Client: The target is a DUF305 domain-containing protein from Deinococcus: MRRVALVLLLTGGAFAAGNTFQGLMDSAMMRMHAGMHAATPSGNPDRDFLTMMIPHHQGAVDAAKAELLYGKDPQVRRLAQEILTEQALEIDYMHRLLESRTAALQGQNQP

The starting antibody Fv is: VH: QVQLVQSGAEVKKPGSSVKVSCKASGGTSDINFDHWVRQAPGQGLEWIGRIIAIYDAVNYNQKFKGRATITADKSTSTAYMELSSLRSEDTAVYYCARLIFQSVYLNEYWGQGTLVTVSS VL: QIQLTQSPSSLSASVGDRVTITCSASSSVRLRYWYQQKPGKAPKAWIYYTSFLESGVPSRFSGSGSGTDYTLTISSLQPEDFATYYCQQYSVDGITFGGGTKVEIK

Predicted structure:
Amino acid sequence: MRRVALVLLLTGGAFAAGNTFQGLMDSAMMRMHAGMHAATPSGNPDRDFLTMMIPHHQGAVDAAKAELLYGKDPQVRRLAQEILTEQALEIDYMHRLLESRTAALQGQNQP
Amino acid sequence: QVQLVQSGAEVKKPGSSVKVSCKASGGTSDINFDHWVRQAPGQGLEWIGRIIAIYDAVNYNQKFKGRATITADKSTSTAYMELSSLRSEDTAVYYCARLIFQSVYLNEYWGQGTLVTVSS
Amino acid sequence: QIQLTQSPSSLSASVGDRVTITCSASSSVRLRYWYQQKPGKAPKAWIYYTSFLESGVPSRFSGSGSGTDYTLTISSLQPEDFATYYCQQYSVDGITFGGGTKVEIK
């Protein structure tokens, strides 16, 4: 029982992380790094660029969400809207490019 | 399945205002872009503006800035577009369209349209 | 503001014909959608990011282009392809639509 209370005290900052600006920024960095680390080089530069850039852009989207939730400066909030919008579109596009390249490889006997 | 249901047709006098609603069911995400587009009879599509309701972030076509007001009620998943100082040229079908960013996809859904007729 | 100019504004063609619709941008864009719209209906996303077909779109449709010049092609026109087609771009400044191309089947 006392170990549980001590662990909660020692991890109090970790439990608050998801509900604060800094917590959301830390989560954005962690998700970005995890995704970029999981990207295994295929040897195809176009594919490897896409598999690396998707998680990179996810981090920017997550950071923009944090600014839009907690930020107050209108100019910074506008920049966060721009980042959110543009990089969400780019993530969608990059992923669909990957899908079309994967489908072409699986159907490599297709024109 | 995502559905967008808009409020019913309206007939308005010049100089008045209209407020069109768009209620979404299904397909929730923390990044939803709620757009408003209109189409005058026999004419093309014209973008009015967009709201990202969760973040209270609004952007307008400059043509409508000062006359259009886009708002949302997050608790009911409903977006609103109000157009003031109506003129006969504002007679159009008004559409809402929601772009939902979920996972790595950005998917688009349209409401059925709301006819607004401005007649003197 | 980016302007999208579609050409032609209308056309009439026979079943089986190859139809090409163009969309020219006032500056370099990534075209987000081509829409198909039938009378009395909301627009439907048809081709996205220049060349990807939406689910259920027949393979006779294709898209191409980059920079300022984009095309939608129907390789063998069918009666159900009667519609107005719009190109669309989306940027930080908002959405721009082309003026539309009405396709009529003889």

Consultant: Every structure and binding outcome here is predicted, and none is measured.

Client: Numbering each chain sequentially, would VL Arg30 to Ala raise or lower binding?

Consultant: Lower it sharply, the prediction says. The arginine rests against target Tyr93, which alanine is probably too short to reach, and no reliable complex emerges.

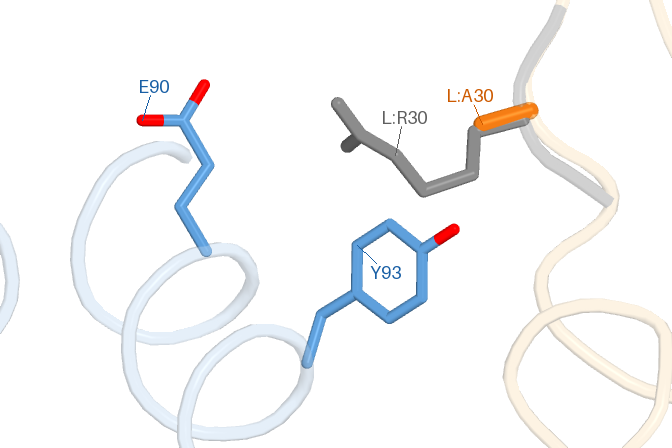
VL Arg30 to Ala on the earlier design's pose, with the old side chain gray, the new one orange, and target Glu90 and Tyr93 blue. Here and below, any dashes link polar atoms that lie close in one sampled model; some don't hold up in repeat predictions, and the text doesn't count them.

Client: Is binding preserved with VH Phe33 to Thr, VH Tyr55 to Leu and VL Tyr49 to Asn?

Consultant: No, predicted binding falls steeply. VH Phe33 ordinarily meets target Thr85, VH Tyr55 covers target Lys65, Leu68, Leu69 and Leu84, and VL Tyr49 lies against target Asp92, Tyr93 and Arg96. Removing these rings may leave gaps, though the variant's placement is uncertain.

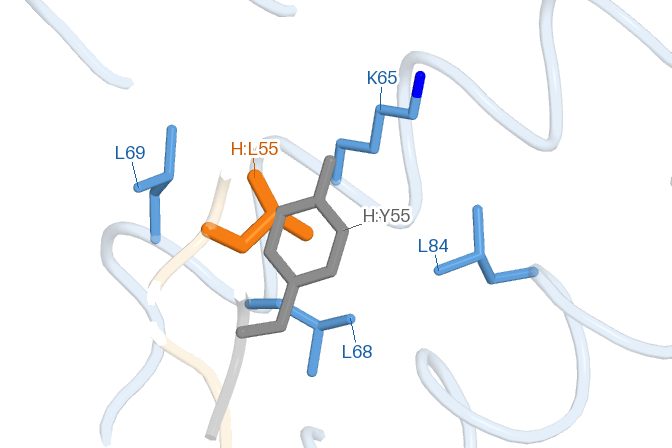
VH Tyr55 to Leu, with target Lys65, Leu68, Leu69 and Leu84.

Client: Gain, loss or no difference from VH Leu106 to Asp with VL Val92 to Asn?

Consultant: A large predicted loss, with no dependable pose. The leucine touches target Leu89 and Asp92, and the valine target Glu82. Aspartate might repel target Asp92, but either change could be responsible.

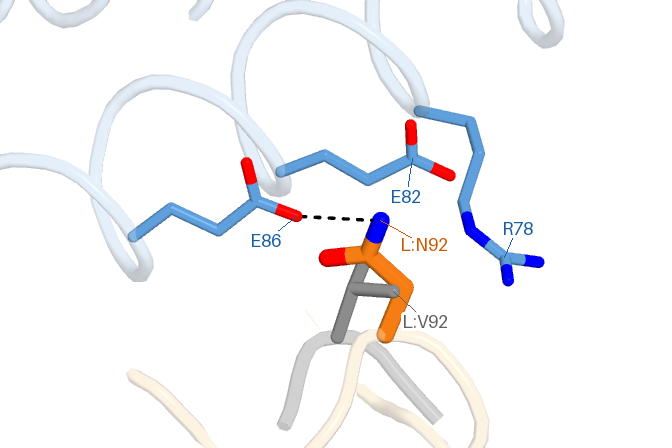
VL Val92 to Asn, with target Arg78, Glu82 and Glu86.

Client: If I drop VL Val92 to Ser, do I miss a better binder?

Consultant: Yes, it is predicted to bind better, and it carries forward. Serine keeps valine's contact with target Glu82 and backbone hydrogen bond to target Glu86, adding packing and another hydrogen bond to the latter. A hydroxyl seems to suit this acidic patch. VH Asn107 also gains a hydrogen bond to target Arg96.

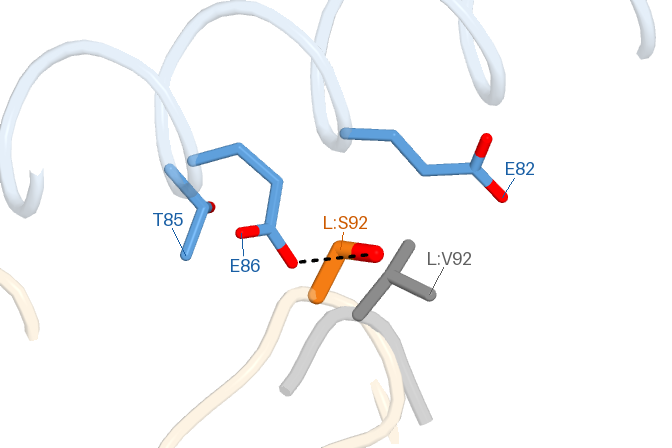
VL Val92 to Ser, with target Glu82, Thr85 and Glu86.

Client: Do VH Leu106 to Arg, VL Tyr49 to Leu and VL Asp93 to Gln together strengthen binding?

Consultant: No, modelled binding gets much weaker, and the pose is unresolved. Arginine would bring charge beside hydrophobic target Leu89, and leucine lacks the tyrosine's ability to hydrogen-bond to target Asp92. VL Asp93 only grazes target Arg78 beforehand.

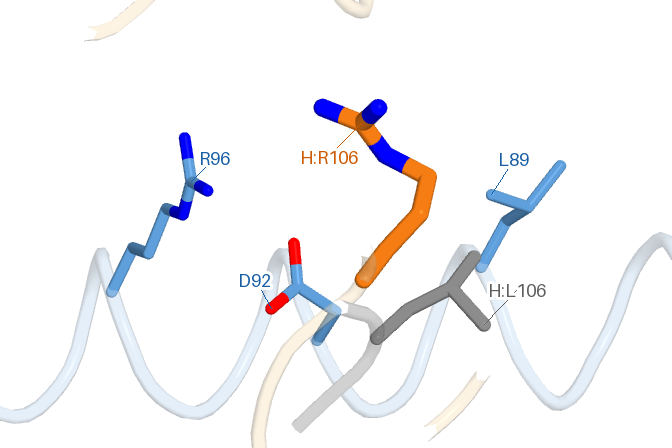
VH Leu106 to Arg, with target Leu89, Asp92 and Arg96.

Client: How does VH Asp30 to Ile with VL Tyr48 to Leu stack up against the best design so far?

Consultant: Far behind in predicted binding, with no trustworthy pose. The step removes the aspartate's salt bridge to target Lys65 and a framework ring lying against target Arg96. Either could matter.

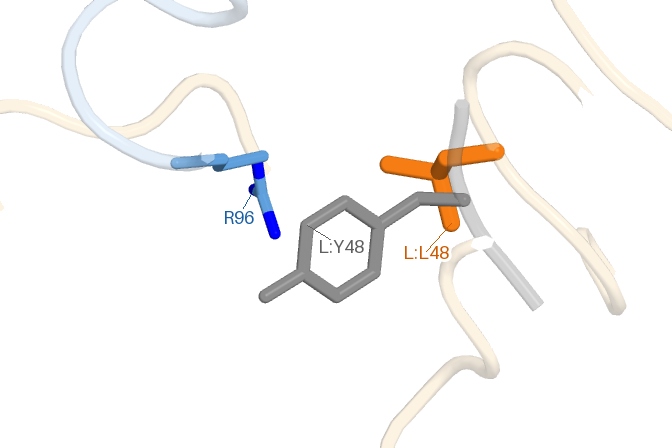
VL Tyr48 to Leu, with target Arg96.

Client: Would VH Phe33 to Ser with VL Ser91 to Ala raise or lower binding?

Consultant: A steep drop is expected. Losing the ring against target Thr85 is a plausible cause, since VL Ser91 only brushes target Thr85, Glu86 and Leu89, but the changes aren't separated and the new pose is unclear.

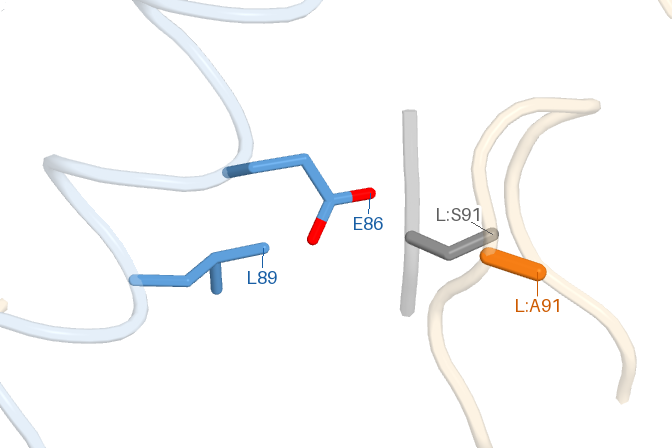
VL Ser91 to Ala on the earlier pose, with target Glu86 and Leu89.

Client: Is binding preserved with VH Ile31 to Leu and VH Tyr55 to Phe?

Consultant: Essentially, by the prediction, so neither is adopted here. VH residue 31 shifts from target Lys65 to target Leu84, and VH Asp30 loses its salt bridge. Phenylalanine keeps tyrosine's packing, though not the backbone hydrogen bond to target Arg77. The hydroxyl looks dispensable.

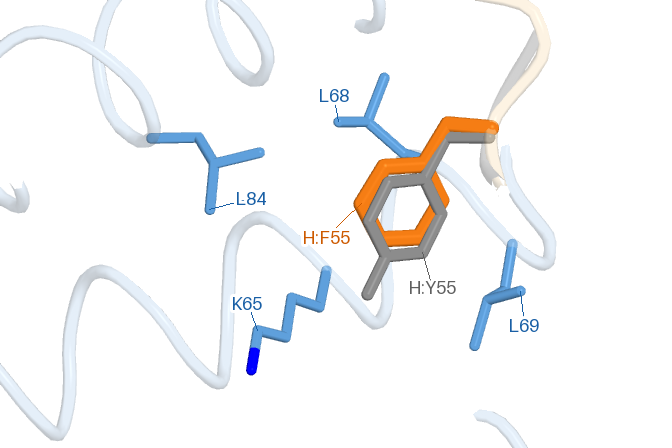
VH Tyr55 to Phe, with target Lys65, Leu68, Leu69 and Leu84.

Client: Gain, loss or no difference from VH Phe33 to Asp, VH Tyr105 to Asn and VL Tyr49 to Asn?

Consultant: A large computed loss, without a settled pose. VH Tyr105 normally packs against and hydrogen-bonds to target His95 and Glu99. Short polar side chains probably can't replace all these rings at once.

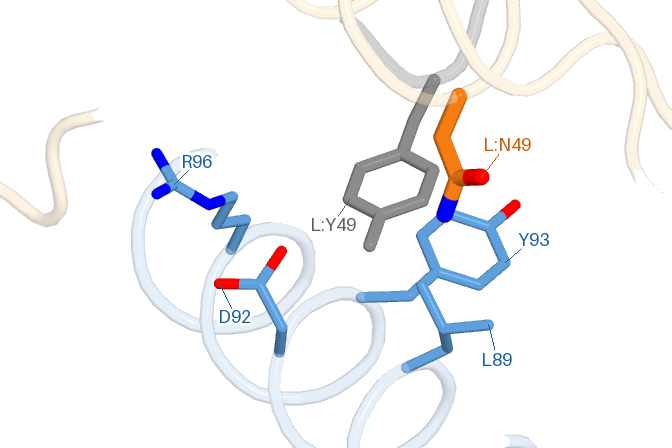
VL Tyr49 to Asn on the earlier pose, with target Leu89, Asp92, Tyr93 and Arg96.

Client: If I drop VH Asp30 to Gln, do I miss a better binder?

Consultant: No, predicted binding declines greatly, and no convincing complex forms. Neutral glutamine can't make the salt bridge to target Lys65, suggesting charge matters here, although the earlier VH Leu31 variant loses that bridge and stays level.

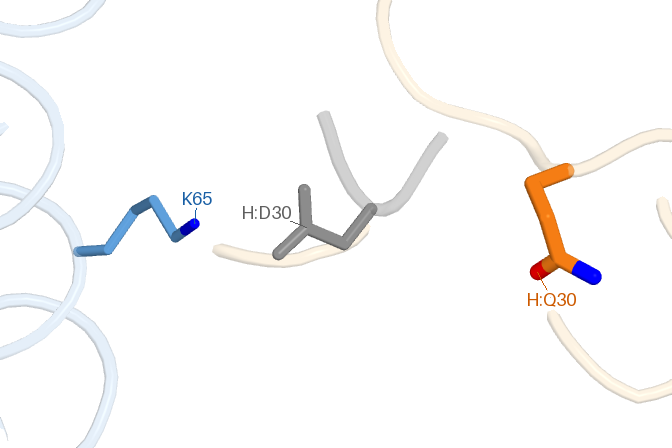
VH Asp30 to Gln on the earlier pose, with target Lys65.

Client: Does VH Tyr55 to Phe with VH Val104 to Asn strengthen binding?

Consultant: Yes, modelled binding strengthens, and both carry forward. Phenylalanine covers the same largely hydrophobic patch, while asparagine meets target Ile91 and His95 just as valine does. These contacts don't explain the gain, and neither change earns the credit alone.

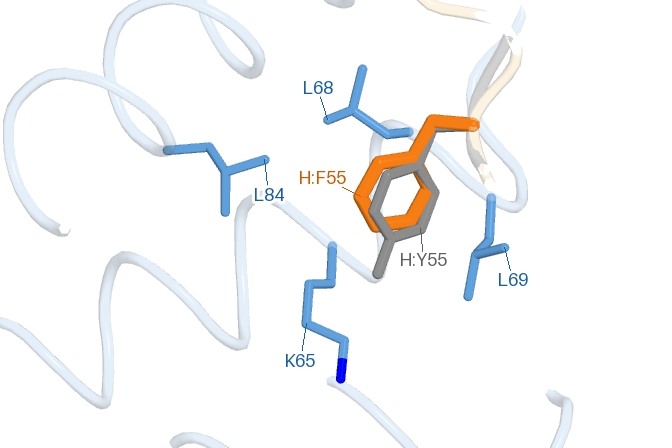
VH Tyr55 to Phe, with target Lys65, Leu68, Leu69 and Leu84.

Client: How does VH Leu106 to Trp with VL Tyr49 to Lys compare with the best design so far?

Consultant: Far behind, by the prediction. Tryptophan adds contact with target Ala88, but lysine touches only target Tyr93, giving up hydrogen bonds to target Asp92 and the target Leu89 backbone. VH Tyr105 also loses its hydrogen bond to target His95. A new salt bridge from VL Glu54 to target Arg96 apparently can't compensate.

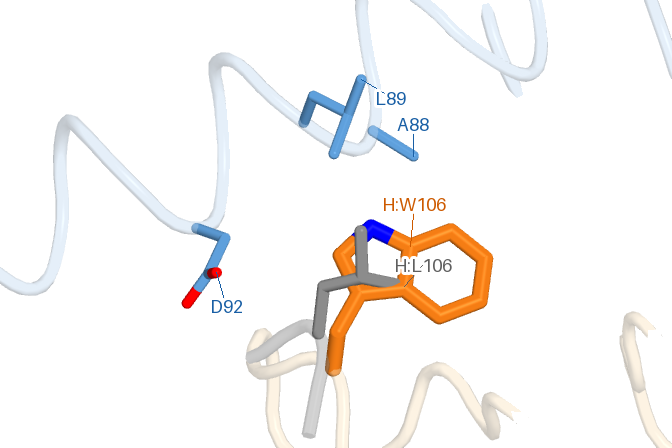
VH Leu106 to Trp, with target Ala88, Leu89 and Asp92.

Client: Would VH Asn104 to Gly raise or lower binding?

Consultant: Neither; expected binding is about the same, so asparagine stays. Glycine scarcely reaches target Ile91 and His95, and hydrogen bonds from VH Tyr105 and VH Asn107 disappear, while VH Ile31 gains contact with target Leu84. This side chain seems inessential.

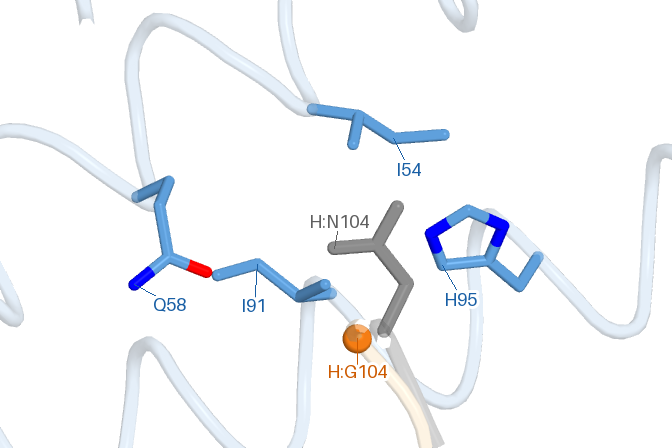
VH Asn104 to Gly, with target Ile54, Gln58, Ile91 and His95.

Client: Is binding preserved with VL Arg30 to Phe?

Consultant: No, predicted binding is greatly reduced. Phenylalanine still meets target Tyr93, and VL Tyr48 even gains a hydrogen bond to target Arg96, so contacts don't account for it. Since alanine also fares badly, arginine's charge may matter, perhaps through nearby target Glu90.

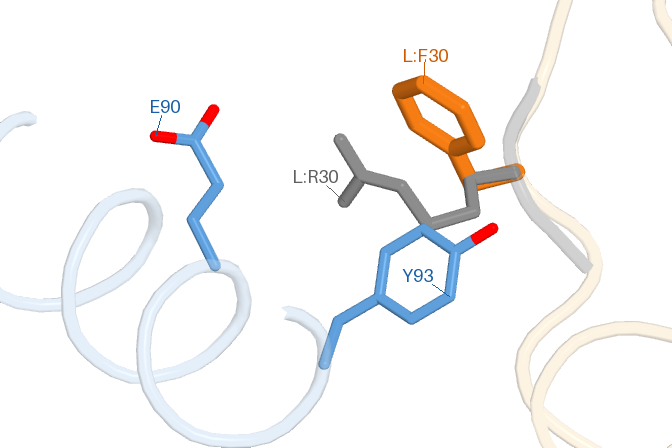
VL Arg30 to Phe, with target Glu90 and Tyr93.

Client: Gain, loss or no difference from VH Leu106 to His?

Consultant: A large predicted loss, with no reliable placement. Leucine fits against target Leu89 and Asp92, with a backbone hydrogen bond to the latter. A flat, polar ring probably fits less well.

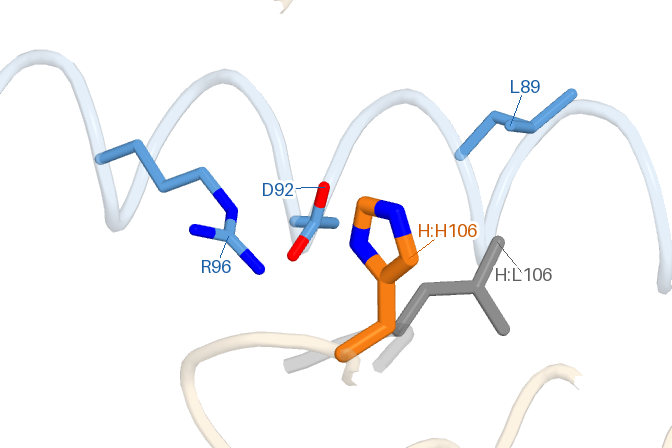
VH Leu106 to His on the earlier pose, with target Leu89, Asp92 and Arg96.

Client: If I drop the step combining VH Ile54 to Glu, VH Tyr105 to Arg and VL Ser55 to Asp, do I miss a better binder?

Consultant: Yes, it is predicted to bind better, and all three carry forward. Arginine stays against target His95 and trades tyrosine's hydrogen bonds for salt bridges to target Asp92 and Glu99, which may outweigh repulsion from target Arg96. The other two positions make no lasting contact before or after, but could still contribute. Elsewhere, VH Ile52 gains contact with target Leu84, and VH Asn107 loses its bond to target Arg96.

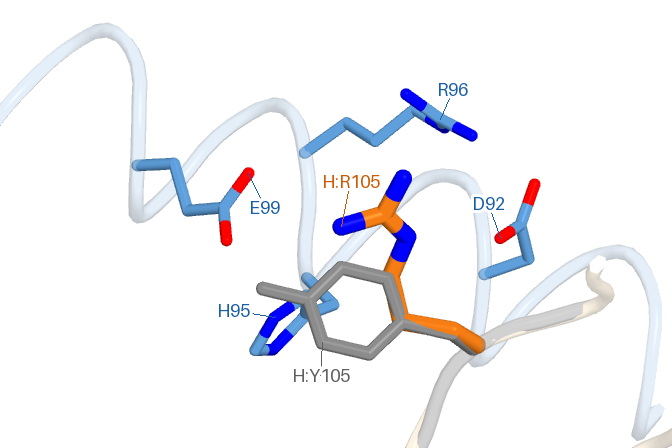
VH Tyr105 to Arg, with target Asp92, His95, Arg96 and Glu99.

Client: Does VH Arg50 to Lys with VH Phe55 to Ile strengthen binding?

Consultant: No, computed binding weakens. Lysine loses arginine's hydrogen bond to target Gln81, though VH Asn59 picks one up. Isoleucine keeps target Leu68 and Leu69 but loses target Lys65 and Leu84, suggesting a ring spans this patch better. The VH Asp30 salt bridge goes too.

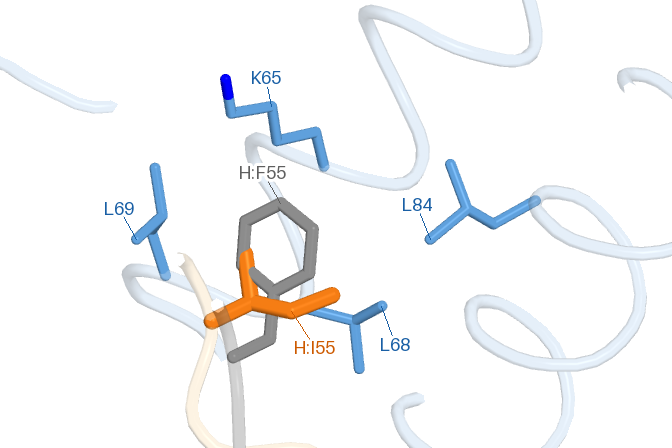
VH Phe55 to Ile, with target Lys65, Leu68, Leu69 and Leu84.

Client: Which design is best overall?

Consultant: The one carrying VH Ile54 to Glu, VH Tyr55 to Phe, VH Val104 to Asn, VH Tyr105 to Arg, VL Ser55 to Asp and VL Val92 to Ser. It is predicted to bind far better than the start, with a confidently modelled interface: VH: QVQLVQSGAEVKKPGSSVKVSCKASGGTSDINFDHWVRQAPGQGLEWIGRIIAEFDAVNYNQKFKGRATITADKSTSTAYMELSSLRSEDTAVYYCARLIFQSNRLNEYWGQGTLVTVSS VL: QIQLTQSPSSLSASVGDRVTITCSASSSVRLRYWYQQKPGKAPKAWIYYTSFLEDGVPSRFSGSGSGTDYTLTISSLQPEDFATYYCQQYSSDGITFGGGTKVEIK

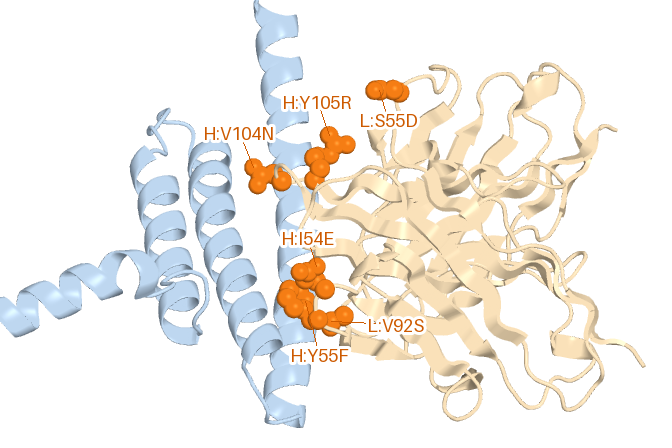
The final complex, with the target pale blue, the binder pale orange and the changed side chains as orange spheres.

Client: What does this target want from a binder?

Consultant: The predictions favor hydrophobic and aromatic packing along its helices: a ring at VH 55 over target Leu68, Leu69 and Leu84, VH Phe33 on target Thr85, VH Leu106 on target Leu89, and VL Tyr48 and Tyr49 around target Arg96. Support for the rings comes from combined changes.

They also favor matched polar partners: VH Asp30 for target Lys65, VH Arg50 for target Gln81, VL Ser92 for target Glu86, and VH Arg105 for target Asp92 and Glu99, with VL Arg30 kept beside target Tyr93. VH 104 appears tolerant. They disfavor stripping those rings, neutralizing residue 30 of either chain, or putting charged or bulky side chains at VH 106.